The target was the chemotaxis response regulator CheY from Oligoflexales.

Target sequence: MTEKKSLLIIDDEGDIAEILATLLEDEFECEYVVSGEEGLNKIQTNQYSAIITDLEMPDISGINIIKTVRENNDNIPIFISTGHDHAHPKVQTALSIGAQAALHKPFLDPDDLIATLKPHLG

Starting minibinder sequence: SKALRKAAKDLYRRAMREMVNLDKEEIRRRSRRIYAEYENPALKEFLKLIIRFLLIEAEERKRRQ

All structures and binding outcomes described here were predicted by computation, and none was measured.

## Mutant 1: R32K

Binder Arg32, in helix 2, had no steady contact with the target. For predicted binding, R32K was probably a wash. Lys32 made no steady contact either, as expected for a conservative exchange away from the interface. The starting design remained the template, the best design so far on which each mutant was built.

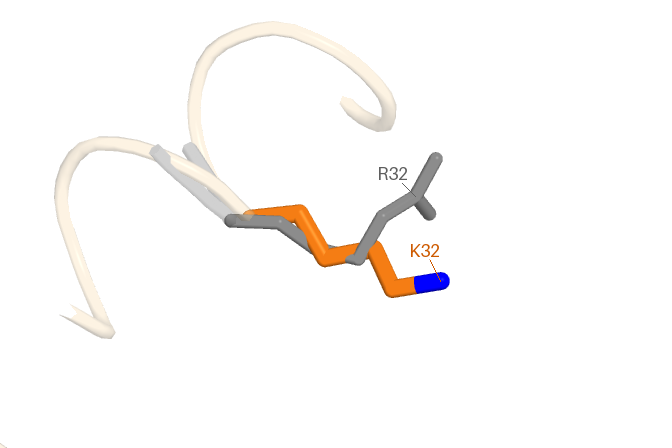
R32K, with the old side chain gray and the new one orange; target residues, blue in other close-ups, are too distant to be drawn. Only one of the repeated predictions is pictured each time, with dashes for its possible hydrogen bonds; the description keeps to bonds found in a majority of the models.

## Mutant 2: Y12A

Binder Tyr12, in helix 1, lay against target Ile19, Leu23, Phe107 and Pro110 and hydrogen-bonded to the backbone of Pro106 and Phe107. Mutant Y12A showed a large loss of predicted affinity. The binder could no longer be placed reliably, probably because a methyl group supplies neither the ring's packing nor the hydroxyl's hydrogen bonds.

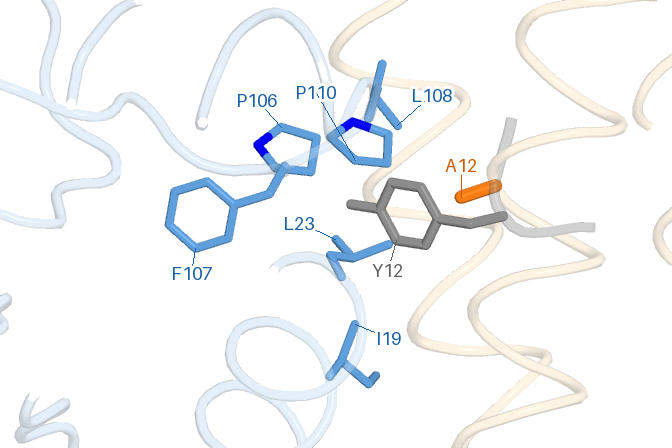
Y12A among target Ile19, Leu23, Pro106, Phe107, Leu108 and Pro110.

## Mutant 3: R13H

Binder Arg13, in helix 1, formed salt bridges with target Asp109 and Asp111 and rested on Pro110. For R13H, the predicted outcome was a large loss of affinity. His13 only grazed target Leu108. Shorter and mostly uncharged, histidine was presumably a poor partner for this acidic patch.

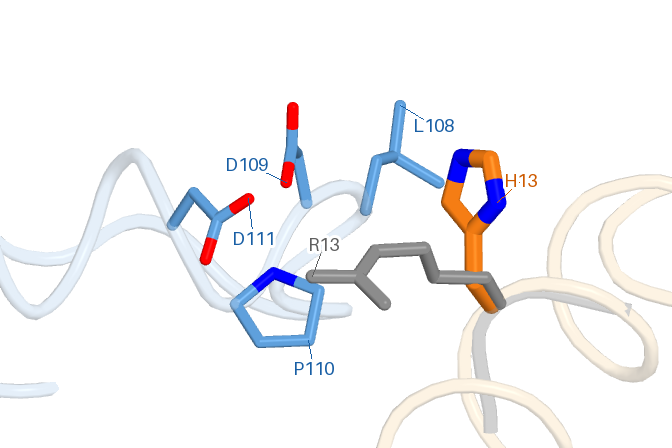
R13H beside target Leu108, Asp109, Pro110 and Asp111.

## Mutant 4: A8L+N21E

Neither binder Ala8, in helix 1, nor Asn21, in the following loop, touched the target steadily. A8L+N21E was a probable improvement in modelled binding. Leu8 reached target Thr22, while Glu21 made no steady contact. The added packing is a plausible cause, although the substitutions were not tested separately. Both were carried into the template.

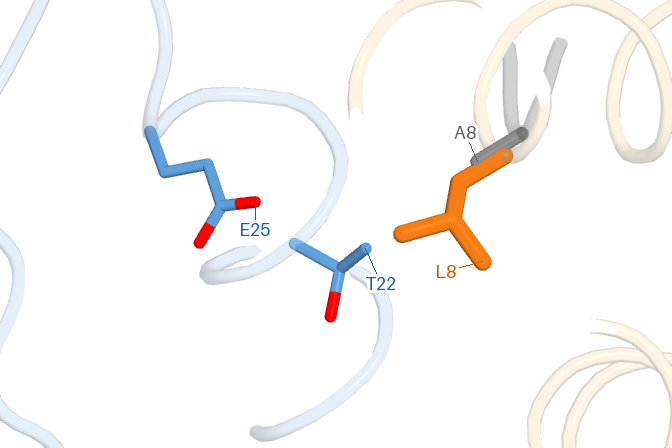
A8L near target Thr22 and Glu25.

## Mutant 5: I50Y+F53I

In binder helix 3, Ile50 brushed target Ile19, and Phe53 covered target Ile16, Ile19, Pro106 and Phe107. Mutant I50Y+F53I gave a steep drop in predicted affinity. Tyr50 packed against target Ile19, but Ile53 retained only Ile16 and Ile19. Other contacts rearranged: binder Lys9 gained a salt bridge to target Asp111, for example, while binder Tyr12 lost its hydrogen bond to target Pro106. Isoleucine may have been too small to span the target's helix and loop, or the bulkier Tyr50 may have disturbed the fit.

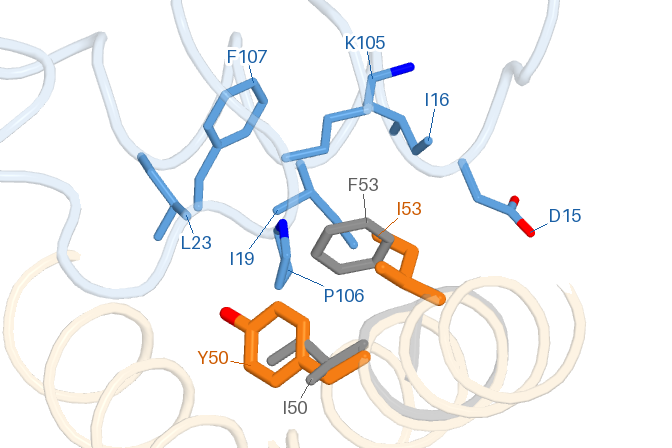
I50Y+F53I with target residues including Ile16, Ile19, Pro106 and Phe107.

## Mutant 6: F46V+L49Q

In binder helix 3, Phe46 contacted target Ile19, Thr22 and Leu23, and Leu49 lay along target Asp15, Glu18 and Ile19. The prediction for F46V+L49Q was a large loss of affinity. No dependable bound arrangement emerged. Reduced packing against the target helix was a likely cause, but the share due to each substitution was unresolved.

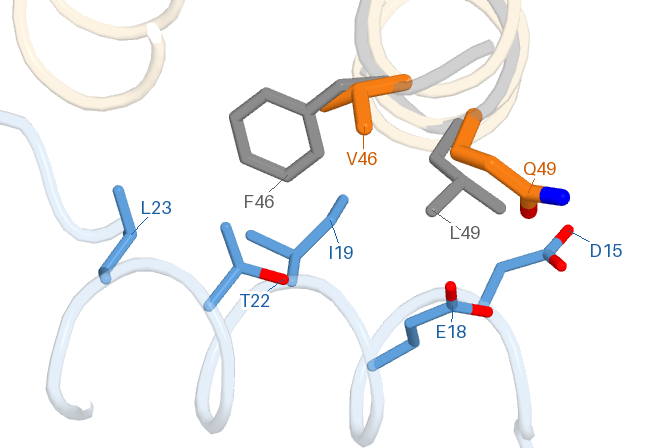
F46V+L49Q laid onto the template's pose, with target Asp15, Glu18, Ile19, Thr22 and Leu23.

## Mutant 7: K9R

Binder Lys9, in helix 1, formed a salt bridge with target Asp26. K9R probably made little difference to modelled binding. Arg9 kept the bridge and also packed against that aspartate, suggesting that either long, positive side chain could serve. The template retained lysine.

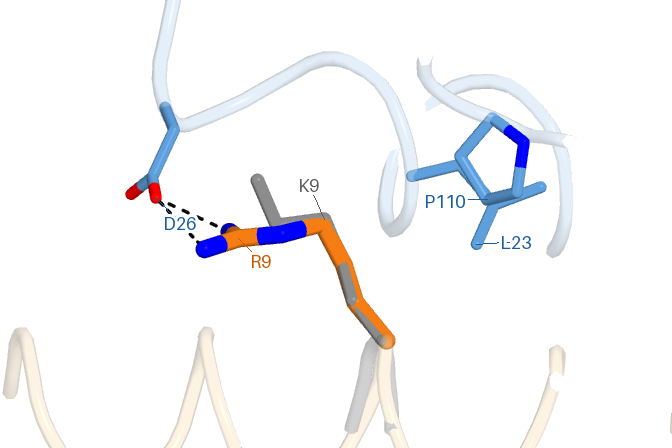
K9R with target Leu23, Asp26 and Pro110.

## Mutant 8: E57P

Binder Glu57, in helix 3, leaned on target Pro106. Mutant E57P showed a loss of predicted affinity. Pro57 had no steady target contact. Besides giving up that packing, proline lacks the backbone amide hydrogen used in helical bonding and may have distorted the helix.

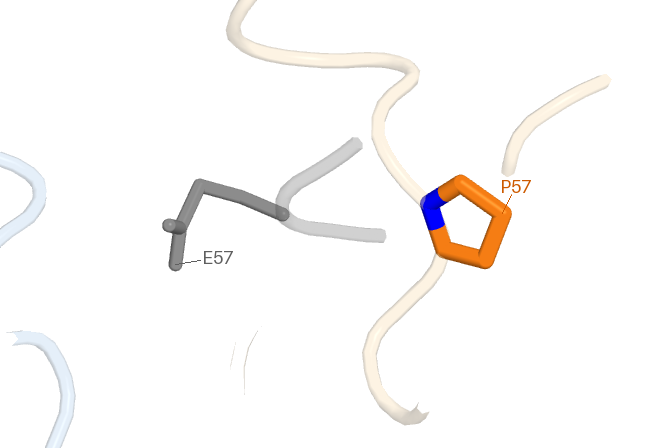
E57P, with the template laid onto the mutant's pose and no target residue near enough to be drawn.

## Mutant 9: R64L

Binder Arg64, near the end of helix 3, made only glancing contact with target Gly83. For R64L, the predicted outcome was essentially unchanged affinity. Leu64 had no steady contact, so the original peripheral touch apparently contributed little. The template kept arginine.

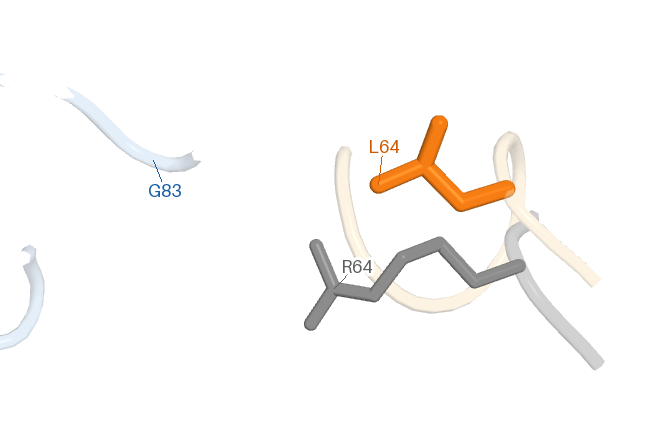
R64L near target Gly83.

## Mutant 10: Y12I+L49D

Binder Tyr12 packed against target Ile19, Leu23 and Pro110 and bonded to the backbone of Pro106 and Phe107, while binder Leu49 contacted target Asp15, Glu18 and Ile19. Y12I+L49D was predicted to impair binding severely. The complex could not be modelled with confidence. Isoleucine cannot reproduce tyrosine's side-chain hydrogen bonds, and aspartate would bring negative charge to an acidic surface; either or both could have been responsible.

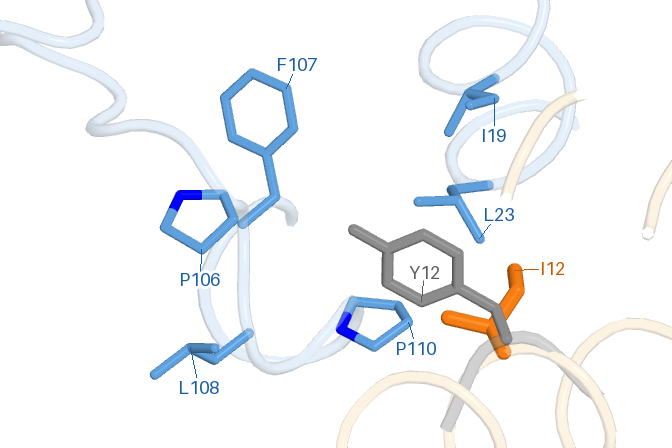
Y12I laid onto the template's pose, with target Ile19, Leu23, Pro106, Phe107, Leu108 and Pro110.

## Mutant 11: V20D+R52E

Binder Val20, in a loop, sat against target Pro106 and Leu108, and binder Arg52, in helix 3, both packed and formed a salt bridge with target Asp15. Mutant V20D+R52E had far lower predicted affinity. Its position on the target was uncertain. Asp20 would put a charge against nonpolar side chains and Glu52 would turn attraction into repulsion, although neither effect was isolated.

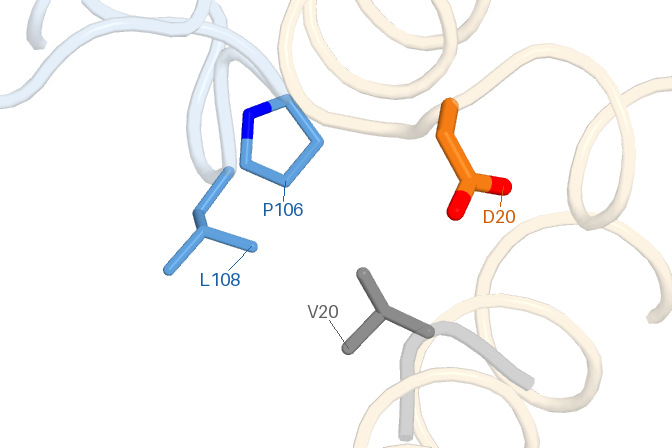
V20D laid onto the template's pose, beside target Pro106 and Leu108.

## Mutant 12: F46N+I50L

Binder Phe46 rested on target Ile19, Thr22 and Leu23, whereas binder Ile50 scarcely reached target Ile19. The predicted result of F46N+I50L was a large loss of affinity. Leu50 now packed against target Ile19, but Asn46 merely skimmed it. Among other shifts, binder Lys9 gained contacts with target Leu23 and Asp111, while binder Tyr12 lost its hydrogen bond to target Pro106. Removal of the aromatic ring, shared with F46V+L49Q, was a likely but unproven cause.

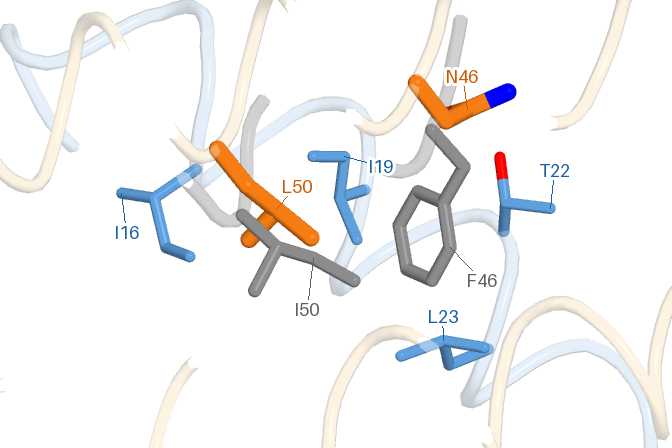
F46N+I50L with target Ile16, Ile19, Thr22 and Leu23.

## Mutant 13: I51E+E57M

In binder helix 3, Ile51 had no steady target contact and Glu57 touched target Pro106. I51E+E57M was a probable improvement in computed binding. Glu51 also lacked steady contact, while Met57 packed against target Lys105 as well as Pro106. Flexible, nonpolar methionine may have suited the proline ring and the lysine's hydrocarbon stem, though a contribution from Glu51 could not be excluded. Both substitutions entered the template.

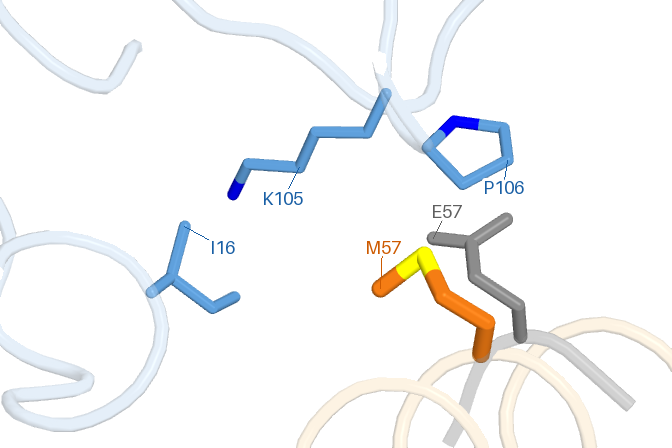
E57M near target Ile16, Lys105 and Pro106.

## Mutant 14: Y12S

In the updated template, binder Tyr12 still contacted target Ile19, Leu23 and Pro110 and the backbone of Pro106 and Phe107. Mutant Y12S showed a sharp fall in predicted affinity. The binder shifted, and Ser12 instead touched target Leu108 and hydrogen-bonded to its backbone. New contacts formed near the binder's N terminus, but its Lys9, Arg13 and Val20 lost interactions with target Asp26, Pro110 and Pro106, respectively. A hydroxyl without the ring's reach and bulk seemed unable to hold the original pose.

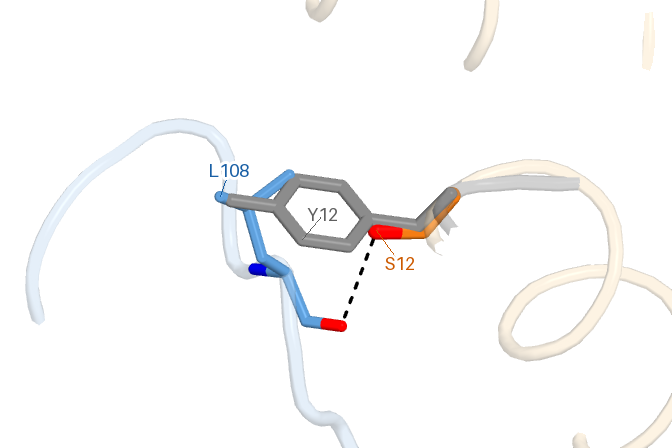
Y12S beside target Leu108, with the template laid onto the mutant's pose.

## Mutant 15: Y12L

This substitution put leucine in place of binder Tyr12, which linked nonpolar target side chains to the target's loop backbone. For Y12L, the predicted outcome was a large loss of affinity. Leu12 kept target Leu23 and Pro110 but lacked the Ile19 contact and the hydrogen bonds. Nearby binder residues gained contacts, while binder Met57 lost target Pro106. Hydrophobicity alone thus appeared insufficient at this position.

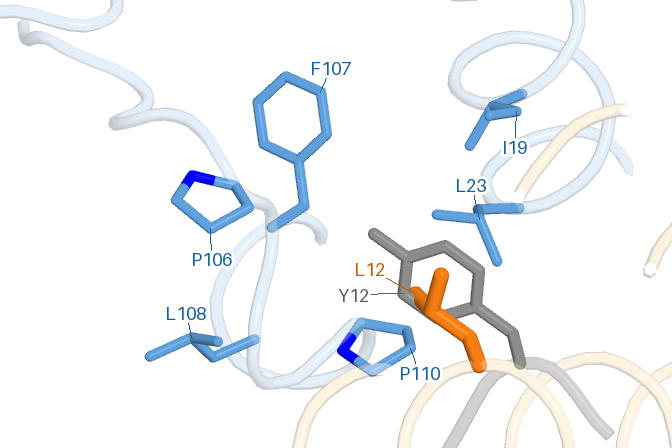
Y12L among target Ile19, Leu23, Pro106, Phe107, Leu108 and Pro110.

## Mutant 16: L49K

Binder Leu49 lay across target Asp15, Glu18 and Ile19. L49K probably improved modelled binding to the target. Lys49 preserved that packing and added a salt bridge with target Glu18. Binder Lys9 and Phe53 also gained packing against target Leu23 and Lys105, respectively, while binder Arg52 lost packing against target Asp15 but kept its salt bridge. Lysine's long stem likely stood in for leucine while its charged tip complemented the acidic surroundings. The mutant became the template.

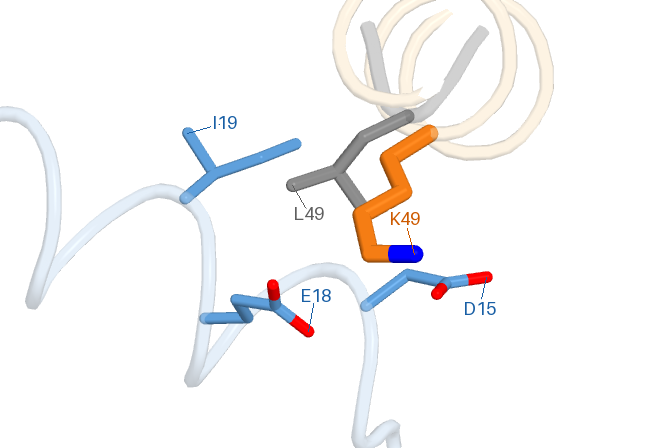
L49K with target Asp15, Glu18 and Ile19.

## Mutant 17: R5T+F46V

Binder Arg5, in helix 1, lay against target Glu25 and formed a salt bridge with Asp26, and binder Phe46 contacted target Ile19 and Thr22. Mutant R5T+F46V gave a large loss of predicted affinity. Thr5 touched and hydrogen-bonded to target Glu25, but the salt bridge was gone, and Val46 had no steady contact. Lost charge pairing and lost aromatic packing may both have contributed.

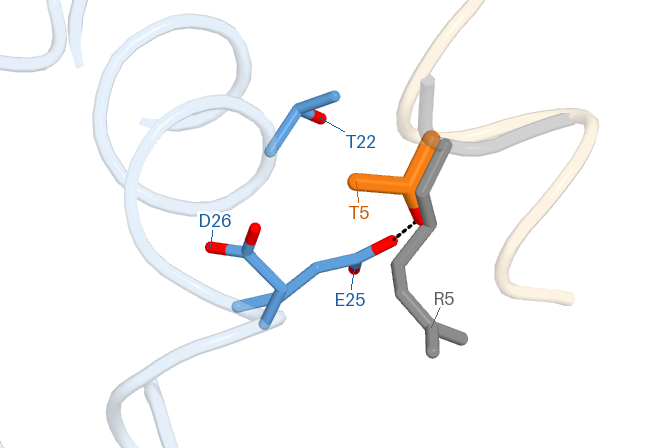
R5T near target Thr22, Glu25 and Asp26.

## Final design

The best design was mutant 16, carrying A8L+N21E+L49K+I51E+E57M. Its predicted binding was far better than that of the starting design, and its interface was modelled with confidence.

Final sequence: SKALRKALKDLYRRAMREMVELDKEEIRRRSRRIYAEYENPALKEFLKKIERFLLIMAEERKRRQ

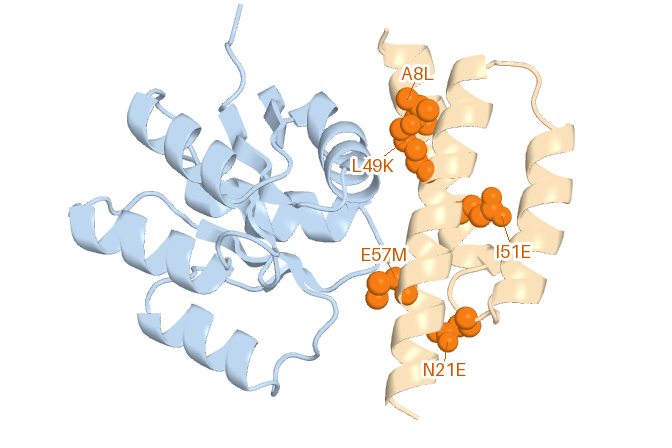
The whole final complex, with the target pale blue, the binder pale orange and side chains that differ from the start as orange spheres.

## What the predictions favored

The predictions favored an aromatic center, presented by binder helices 1 and 3, spanning the target helix around Ile19 and the target loop from Lys105 to Leu108. Binder Tyr12 had the clearest support: it combined ring packing with hydrogen bonds to the target backbone, and alanine, serine and leucine each fell far short. Phenylalanine also appeared preferred at binder positions 46 and 53, although that evidence came only from paired substitutions. Nonpolar binder residues Leu8, Met16, Val20 and Met57 extended the packing; Leu8 and Met57 each arrived in a favorable pair, and Met16 was never varied.

Around this center, the models favored long, positive side chains facing the target's acids. Binder Arg5 and Lys9 paired with target Asp26, binder Arg13 with target Asp111, binder Lys49 with target Glu18, and binder Arg52 with target Asp15. Single substitutions supported arginine over histidine at position 13, lysine over leucine at 49, and either lysine or arginine at 9. Binder positions 32 and 64 tolerated the changes tried.

The predictions argued against shrinking the binder's central aromatic residues, removing its salt bridges or placing proline at position 57 in helix 3. Less directly, they disfavored acidic side chains at binder positions 20, 49 and 52, which faced nonpolar or already negative parts of the target.